Biochemist: The target is an acyl-CoA thioesterase: MEFRTRKLIKPEDLNAGHTLFGGQLLKWIDEEAAIYAMCQLNNRRVTTKFMSEINFISPARLGDVVEIGIETTKIGITSITFKCEARVKDSEKAIIQIDEIVFVNLNENGVPTPHKKNKL

The starting nanobody, numbered sequentially along its chain, is: QVKLQQSGGGLVQPGGSLRLSCAASESFTGNYIIGWYRQAPGNQRELVATITSDGETDYADSVKGRFTISRDNAKNTVYLQMNNLEPGDTAVYYCNLEQIPRLSSIEDYWGQGTQVTVSS

The predicted pose of the binder on its target:
């Protein structure tokens, strides 16, 4: 798994307990996974279908650099599936792990349609 | 759990025809796509034809005009009619059902594979 995306935790990213807000972390992950799916499928019309096995493992704090890693685990007819980890860059301490993030390829009418990445 | 049973392969001369069948243990319901893949020795598996739950079809360029995907909902069966067969069509053919449930992840099911051999 390659950790190609980095986010510096800023004061606006924190919850009331002064750790990285889980909703902000999920937003970063969904955005990065969507971009990765668009690139892999060469289509901007993708949608998040499913996320499961979301495990919040440890907190991250102000001034930490978060690395996001995404790896393709499955390619279907209309879908692509990733696993994801976000970790603290320096310590490599896992913040969150997501076993399954599924994106669906859409046509101009928003209907699932076969993508061209079907050479597994 | 859906089971897919394939039949209809074999040995054929160039220019000949075969019809592959893929029978499902359950009715096709909801939002789904059925695809035929093929894999020649030493190559990656490739998608050659798809049919959606709405009946829309798509084909790989290498088989357009020669292959036709169809379904018989009364028999829970999808067919691949292969005409004007060429030696390059020699492969193991697999049917795949990709279901897109409203409330869960993408599900996929595979047939057992059917050998098609085109030789002169």
């Amino acid at each position: 798994m390659e950790f190609r995306t980095r986010k510096l935790i800023k004061p606006e990213d924190l919850n009331a307990g002064h750790t990285l807000f889980g909703g902000q972390l999920l937003k970063w992950i969904d955005e990065e996974a969507a971009i990765y799916a668009m690139c892999q499928l060469n289509n901007r019309r993708v949608t998040t279908k499913f996320m499961s096995e979301i495990n919040f493992i440890s907190p991250a704090r102000l001034g930490d650099v978060v690395e996001i890693g995404i790896e393709t685990t499955k390619i279907g007819i209309t879908s692509i599936t990733f696993k994801c980890e976000a970790r603290v860059k320096d310590s490599e301490k896992a913040i969150i792990q997501i076993d399954e993030i599924v994106f669906v390829n859409l046509n101009e009418n928003g209907v699932p349609t076969p993508h061209k990445k079907n050479k597994l | 759990q859906v089971k897919l049973q394939q039949s209809g392969g074999g040995l054929v001369q160039p220019g000949g025809s075969l019809r592959l069948s893929c029978a499902a243990s359950e009715s096709f319901t909801g939002n789904y796509i059925i695809g035929w893949y093929r894999q020649a020795p030493g190559n990656q598996r490739e998608l050659v034809a798809t049919i959606t739950s709405d009946g829309e079809t798509d084909y790989a360029d290498s088989v357009k005009g020669r292959f036709t995907i169809s379904r018989d909902n009364a028999k829970n069966t999808v067919y691949l009619q292969m005409n004007n067969l060429e030696p390059g069509d020699t492969a193991v053919y697999y049917c795949n059902l990709e279901q897109i449930p409203r409330l869960s992840s993408i599900e996929d099911y595979w047939g057992q594979g059917t050998q098609v051999t085109v030789s002169s």

Structural biologist: None of these binders has been made or assayed, so every structure and binding effect is a prediction.

Biochemist: The first step is G35K+S105T+I106L. What happens?

Structural biologist: Predicted binding is greatly reduced, and the start remains the incumbent. Originally, G35 in CDR1 grazes target I77. In CDR3, S105 lies against target F50 and hydrogen-bonds to target E100, while I106 meets target V102. The variant has no reliable placement. Lysine may crowd the space glycine leaves, but the mutations cannot be separated.

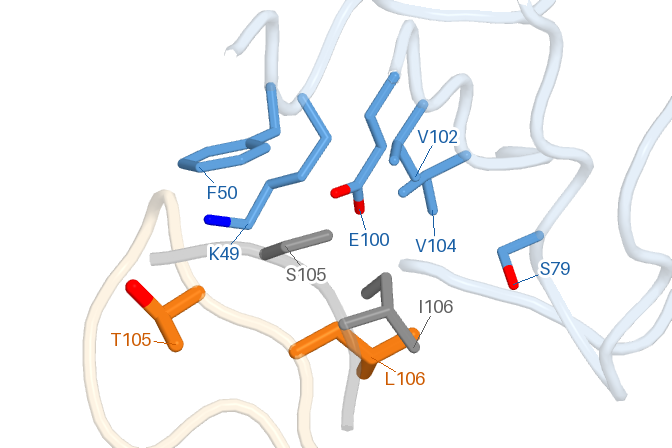
I106L and S105T, overlaid on the earlier pose near target F50, E100 and V102, with old side chains gray, new ones orange and target residues blue. The close-ups each come from a single predicted structure, whose polar contacts are dashed; a bond that most other predictions lack is treated as absent in the text.

Biochemist: What about I100V+D108E, both in CDR3?

Structural biologist: The predicted effect is negative, so neither is kept. Valine retains isoleucine's contact with target P112, which binder N31 now also meets. Glutamate preserves the salt bridge to target K74 and adds one to K119. These contacts don't explain the decline.

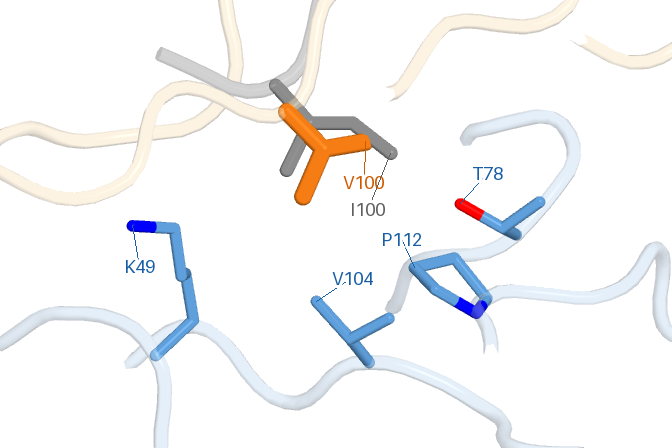
I100V with target K49, T78, V104 and P112.

Biochemist: And I33L+S104D?

Structural biologist: This pair is predicted to diminish binding sharply and is dropped. In the incumbent, I33 of CDR1 rests on target I77 and T78, and the backbone of CDR3's S104 hydrogen-bonds to target K49. The variant's position is uncertain, so I can only suggest that leucine's different branching or aspartate's charge fits poorly.

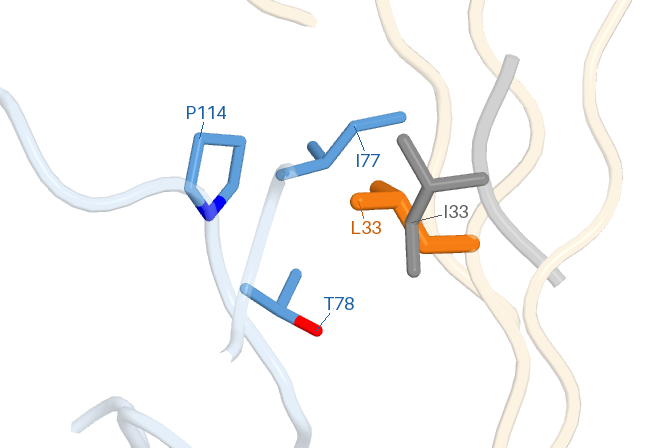
I33L with target I77, T78 and P114.

Biochemist: Suppose I33L comes with a different partner, as I33L+I100W?

Structural biologist: Predicted binding is again greatly reduced, with no dependable pose, and the incumbent stands. Tryptophan may be too bulky where I100 meets target P112. Sharing I33L with the previous step makes leucine a suspect, though it never appears alone.

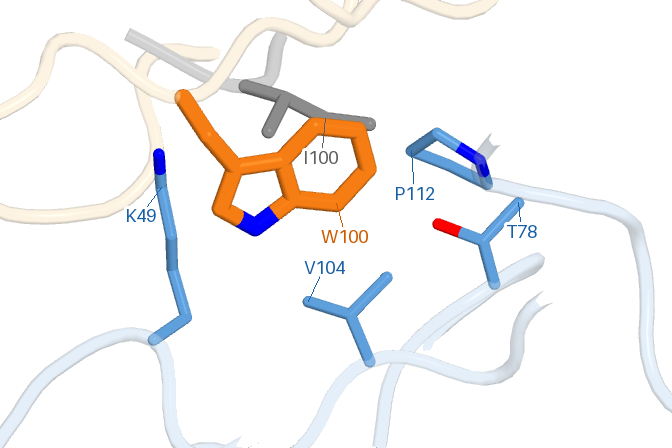
I100W with target K49, T78, V104 and P112.

Biochemist: How does S104G+I106V fare?

Structural biologist: Predicted binding is improved, making this the new incumbent. Glycine keeps the hydrogen bond to target K49, which uses the binder's backbone and needs no side chain. Valine holds isoleucine's contact with target V102 and also reaches target S79. The smaller residues may let CDR3 settle more snugly, though either could be responsible.

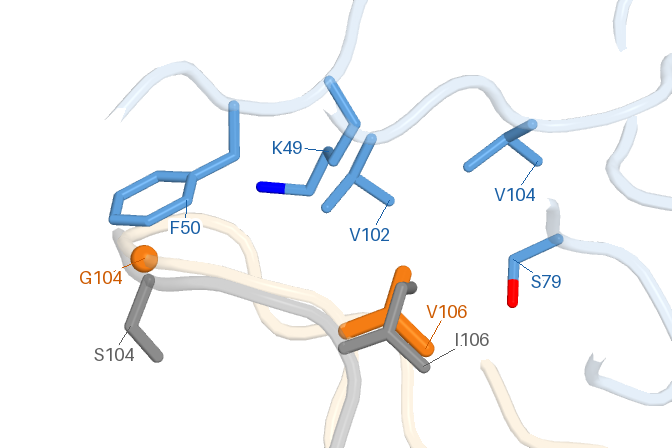
I106V and S104G with target K49, F50, S79 and V102.

Biochemist: Next comes I33S+D108F.

Structural biologist: The predicted effect is positive, and both mutations are carried forward. Serine still touches target I77 but gives up T78. Phenylalanine trades the salt bridge with target K74 for packing against K74 and G76, plausible because much of a lysine side chain is hydrocarbon.

In CDR2, T50 gains target I77, T52 gains P114 and E56 hydrogen-bonds to T113. Framework Y37 loses target I77, and L47 loses N118 and L120. The binder seems to shift toward its CDR2 side.

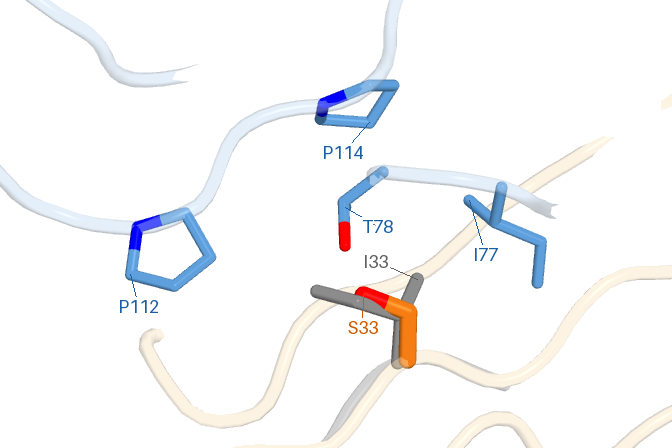
I33S with target I77, T78, P112 and P114.

Biochemist: What does G104S+F108D do?

Structural biologist: It is predicted to diminish binding, so the incumbent stays. Serine keeps the backbone bond to target K49, but aspartate only brushes target K74, replacing the ring's packing without recovering the salt bridge. That loss is a plausible cause, although serine may contribute. New contacts from binder L47 to target L120 and binder R102 to target K49 don't compensate.

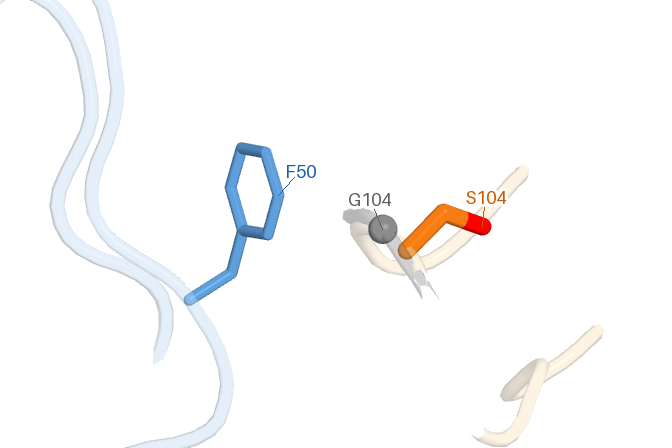
G104S beside target F50.

Biochemist: Then D58N+P101L?

Structural biologist: Predicted binding is strongly reduced, and both are discarded. In CDR2, neutral asparagine gives up aspartate's salt bridge to target K116 and rests against P114. In CDR3, leucine loses proline's backbone bond to target K49 and finds no lasting contact. Binder G104 also loses K49, and S105 its bond to target E100, suggesting that proline's rigid ring organizes the loop.

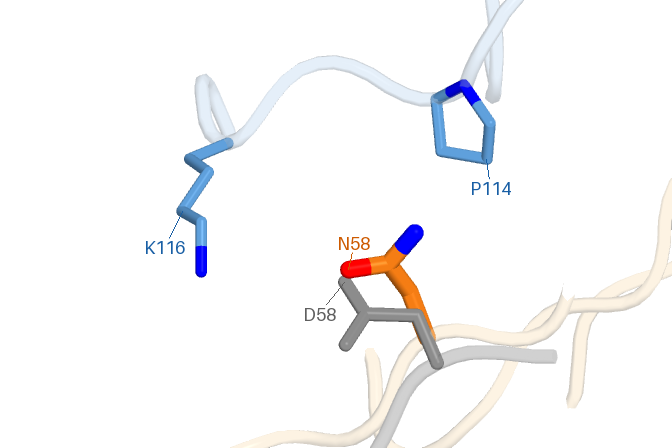
D58N with target P114 and K116.

Biochemist: What follows from L103P+G104S+S105D, all within CDR3?

Structural biologist: The predicted effect is strongly negative, leaving the incumbent in place. There, L103 skims target K49, G104 bonds to it, and S105 bonds to target E100. No trustworthy pose emerges for the variant. Aspartate could repel that glutamate, and a new proline could distort the backbone, but neither is isolated.

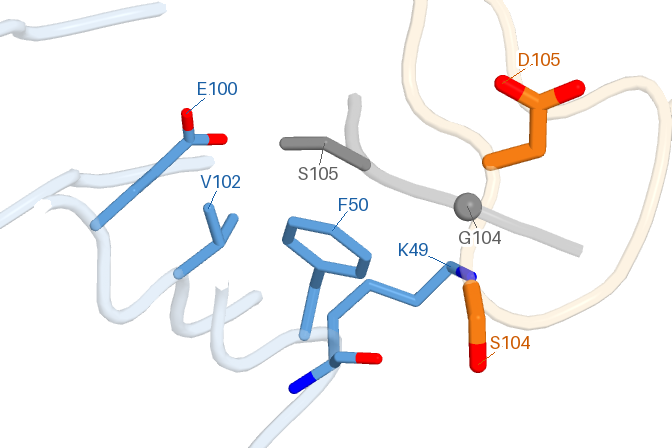
S105D and G104S, overlaid on the earlier pose near target K49, F50 and E100.

Biochemist: How about S33I+G104S?

Structural biologist: Predicted binding is reduced, so S33 and G104 stay. Isoleucine regains target T78, binder Y37 regains target I77, and binder R102 bonds to target K49, as position 104 still does. However, CDR2 loses its hold on target T113, P114 and K116. The larger residue at 33 may prop that loop away, though G104S could share the blame.

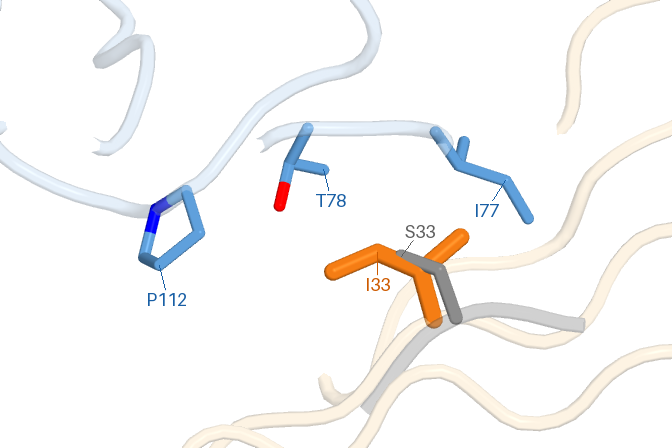
S33I with target I77, T78 and P112.

Biochemist: And D54N+P101G?

Structural biologist: These are predicted to diminish binding greatly and are not retained. Position 54 in CDR2 only grazes target V111 with either residue. Glycine at 101 loses the bond to target K49, the bonds from binder G104 and S105 vanish again, and binder E98 loses packing against target T78. Similar damage from two very different replacements suggests that proline supports the loop's shape.

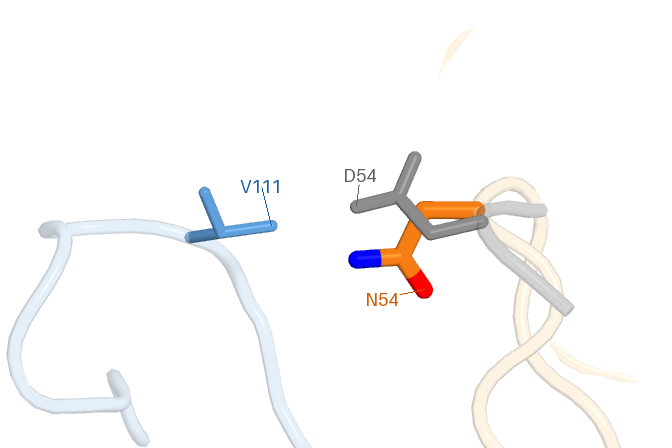
D54N beside target V111.

Biochemist: What is the result of S105R+F108H?

Structural biologist: The predicted effect is negative, and the incumbent holds. Arginine stays against target F50 and turns serine's hydrogen bond with target E100 into a salt bridge. Histidine keeps target K74 but loses G76. Binder V106 leaves target S79, and R102 bonds to target K49 in place of G104. The charge pairing may not repay a rearranged loop and a smaller, more polar ring.

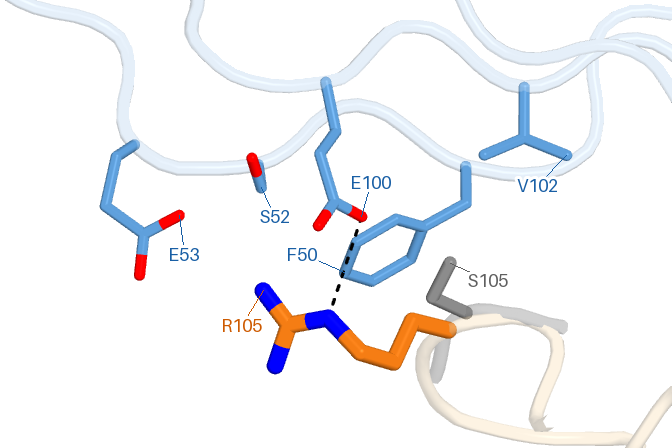
S105R with target F50, S52 and E100.

Biochemist: Now T50A+E56Q+D58E, all in CDR2.

Structural biologist: This combination is predicted to boost binding and becomes the incumbent. Alanine largely withdraws from target I77, which binder Y37 picks up. Glutamine keeps the hydrogen bond to target T113, nestles against it, and adds bonds to N107 and the P112 backbone. Its amide can donate hydrogen bonds as well as accept them, unlike charged glutamate.

The longer E58 retains the salt bridge to target K116 while lying along P114 and K116. That lysine also gains a bond to binder Y59's backbone and a salt bridge to framework D61. The credit belongs to the set.

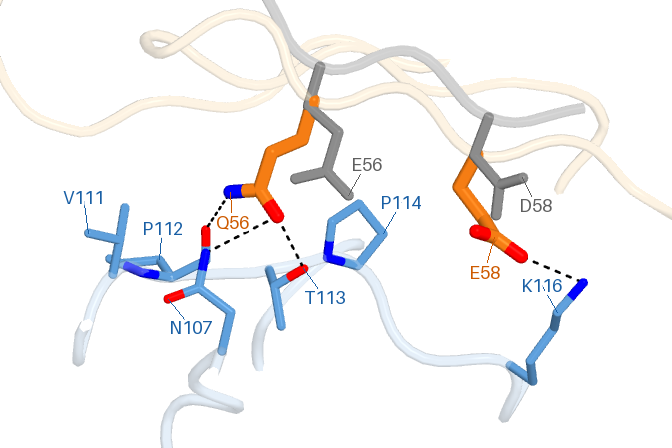
E56Q and D58E with target N107, P112, T113, P114 and K116.

Biochemist: Where does I100V+V106L leave things?

Structural biologist: Predicted binding is reduced, and neither is adopted. The incumbent's I100 fits against target K49, V104 and P112, whereas valine only skims K49 and T78. Leucine at 106 still meets target V102. Binder A50 gains target I77, but E98 loses its bond to the target's S79 backbone. Valine may underfill the site at 100, consistent with the earlier I100V step.

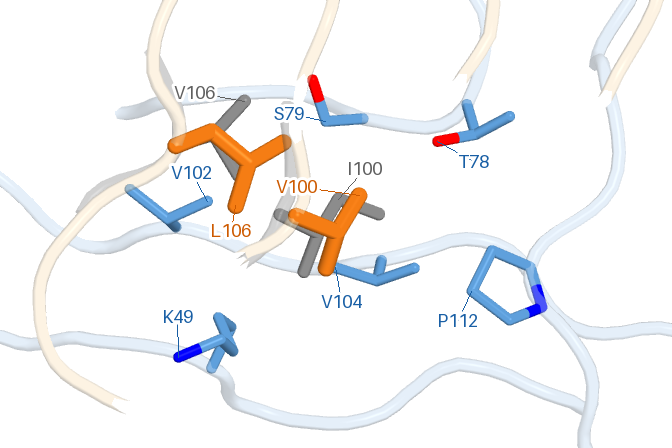
I100V and V106L with target K49, T78, V102, V104 and P112.

Biochemist: What about I100W+R102W+G104Y?

Structural biologist: The predicted effect is strongly negative, so the incumbent is unchanged. Large aromatics replace the well-seated I100, the peripheral R102 and the backbone-bonding G104, all near target K49. Crowding is a reasonable guess, but the model cannot place this variant with any certainty.

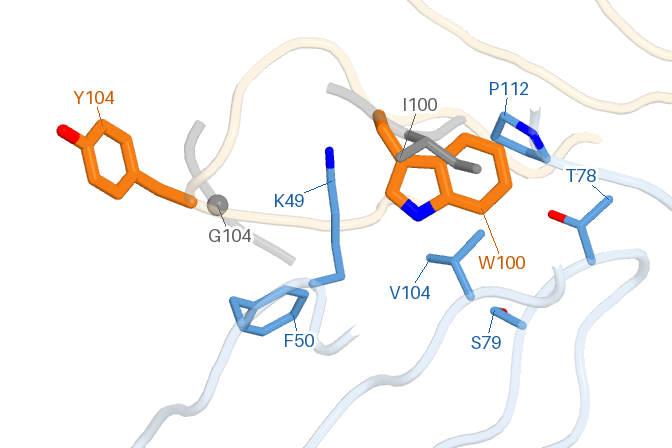
I100W and G104Y with target K49, F50, V104 and P112.

Biochemist: And S33I+S105R+V106I?

Structural biologist: Predicted binding is greatly reduced, and all are rejected. Locally it looks attractive: I33 adds target T78, R105 forms a salt bridge with target E100 and a hydrogen bond to S52, and I106 keeps target V102. Binder L47 and R102 gain contacts too. Yet Q56 loses its bond to target P112 and its packing against T113, while E58 no longer lies along K116. CDR2 loosens again with S33I present, though that hardly explains so large a drop.

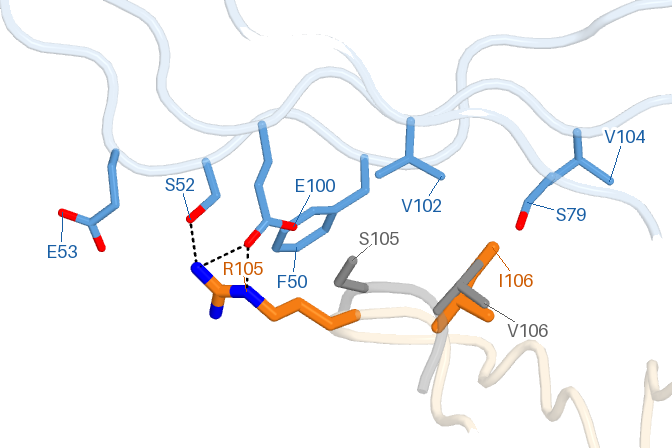
S105R and V106I with target F50, S52, E100 and V102.

Biochemist: How does G35S+E98I+G104Y turn out?

Structural biologist: It is predicted to diminish binding severely, gives no credible pose and is dropped. E98, in CDR3, normally lies against target G76, I77 and T78, hydrogen-bonding to the backbone from I77 to S79 and to the T78 and S79 side chains. Isoleucine's side chain cannot make those bonds. That is a likely cause, although added bulk at binder positions 35, near target I77, and 104 may also matter.

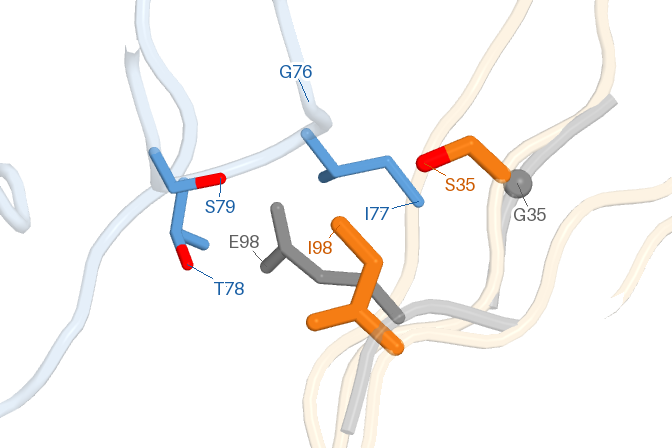
E98I and G35S, overlaid on the earlier pose near target G76, I77, T78 and S79.

Biochemist: What happens with S33I+Q56T?

Structural biologist: The predicted effect is negative, so the incumbent stays. Isoleucine again adds target T78, and binder L47 meets target I77 and N118. Threonine, apparently too short, keeps none of glutamine's contacts with target N107, P112 and T113. Binder T52 also loses target P114, and E58 loses K116. Both mutations may be weakening CDR2's grip.

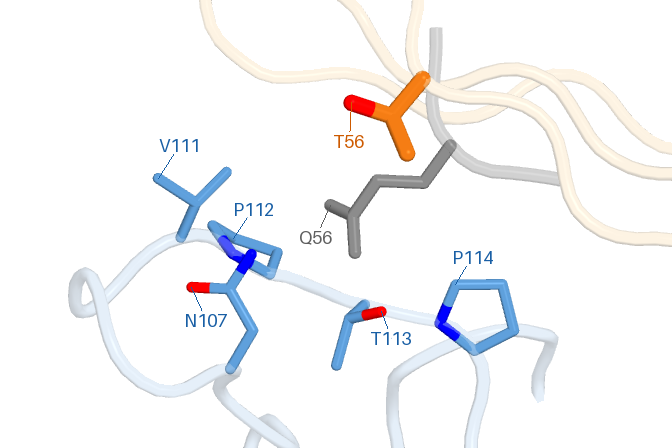
Q56T with target N107, P112, T113 and P114.

Biochemist: Which design is best overall?

Structural biologist: The one carrying I33S+T50A+E56Q+D58E+S104G+I106V+D108F. Its predicted binding is greatly improved over the start, and its interface is modelled with confidence.

Its sequence is: QVKLQQSGGGLVQPGGSLRLSCAASESFTGNYSIGWYRQAPGNQRELVAAITSDGQTEYADSVKGRFTISRDNAKNTVYLQMNNLEPGDTAVYYCNLEQIPRLGSVEFYWGQGTQVTVSS

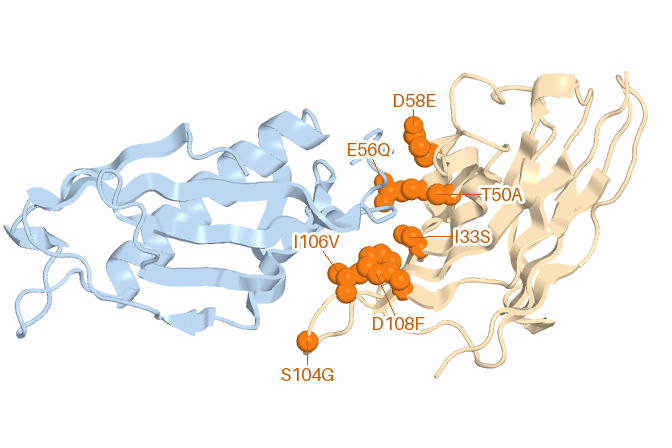
The final complex, with the target pale blue, the binder pale orange and side chains that differ from the start as orange spheres.

Biochemist: So what does this target want from a binder?

Structural biologist: In CDR3, the predictions favor glutamate at 98 to hydrogen-bond with the target's I77 to S79 stretch, and isoleucine at 100 against target K49, V104 and P112. They favor proline at 101 and glycine at 104 for backbone bonds to target K49, serine at 105 for target F50 and E100, compact valine at 106 for target V102, and phenylalanine at 108 over target K74 and G76.

Elsewhere they favor a small residue at 33 beside target I77, glutamine at 56 for target N107, P112 and T113, and acidic residues at 58 and 61 around target K116.

They disfavor replacing binder E98 or P101, adding bulk at 33, 35, 100 or 104, shortening 100, and putting a charge at 105. Since the mutations always come in groups, these preferences are inferences. An extra salt bridge is not enough by itself: the favored designs keep CDR2 and CDR3 seated together.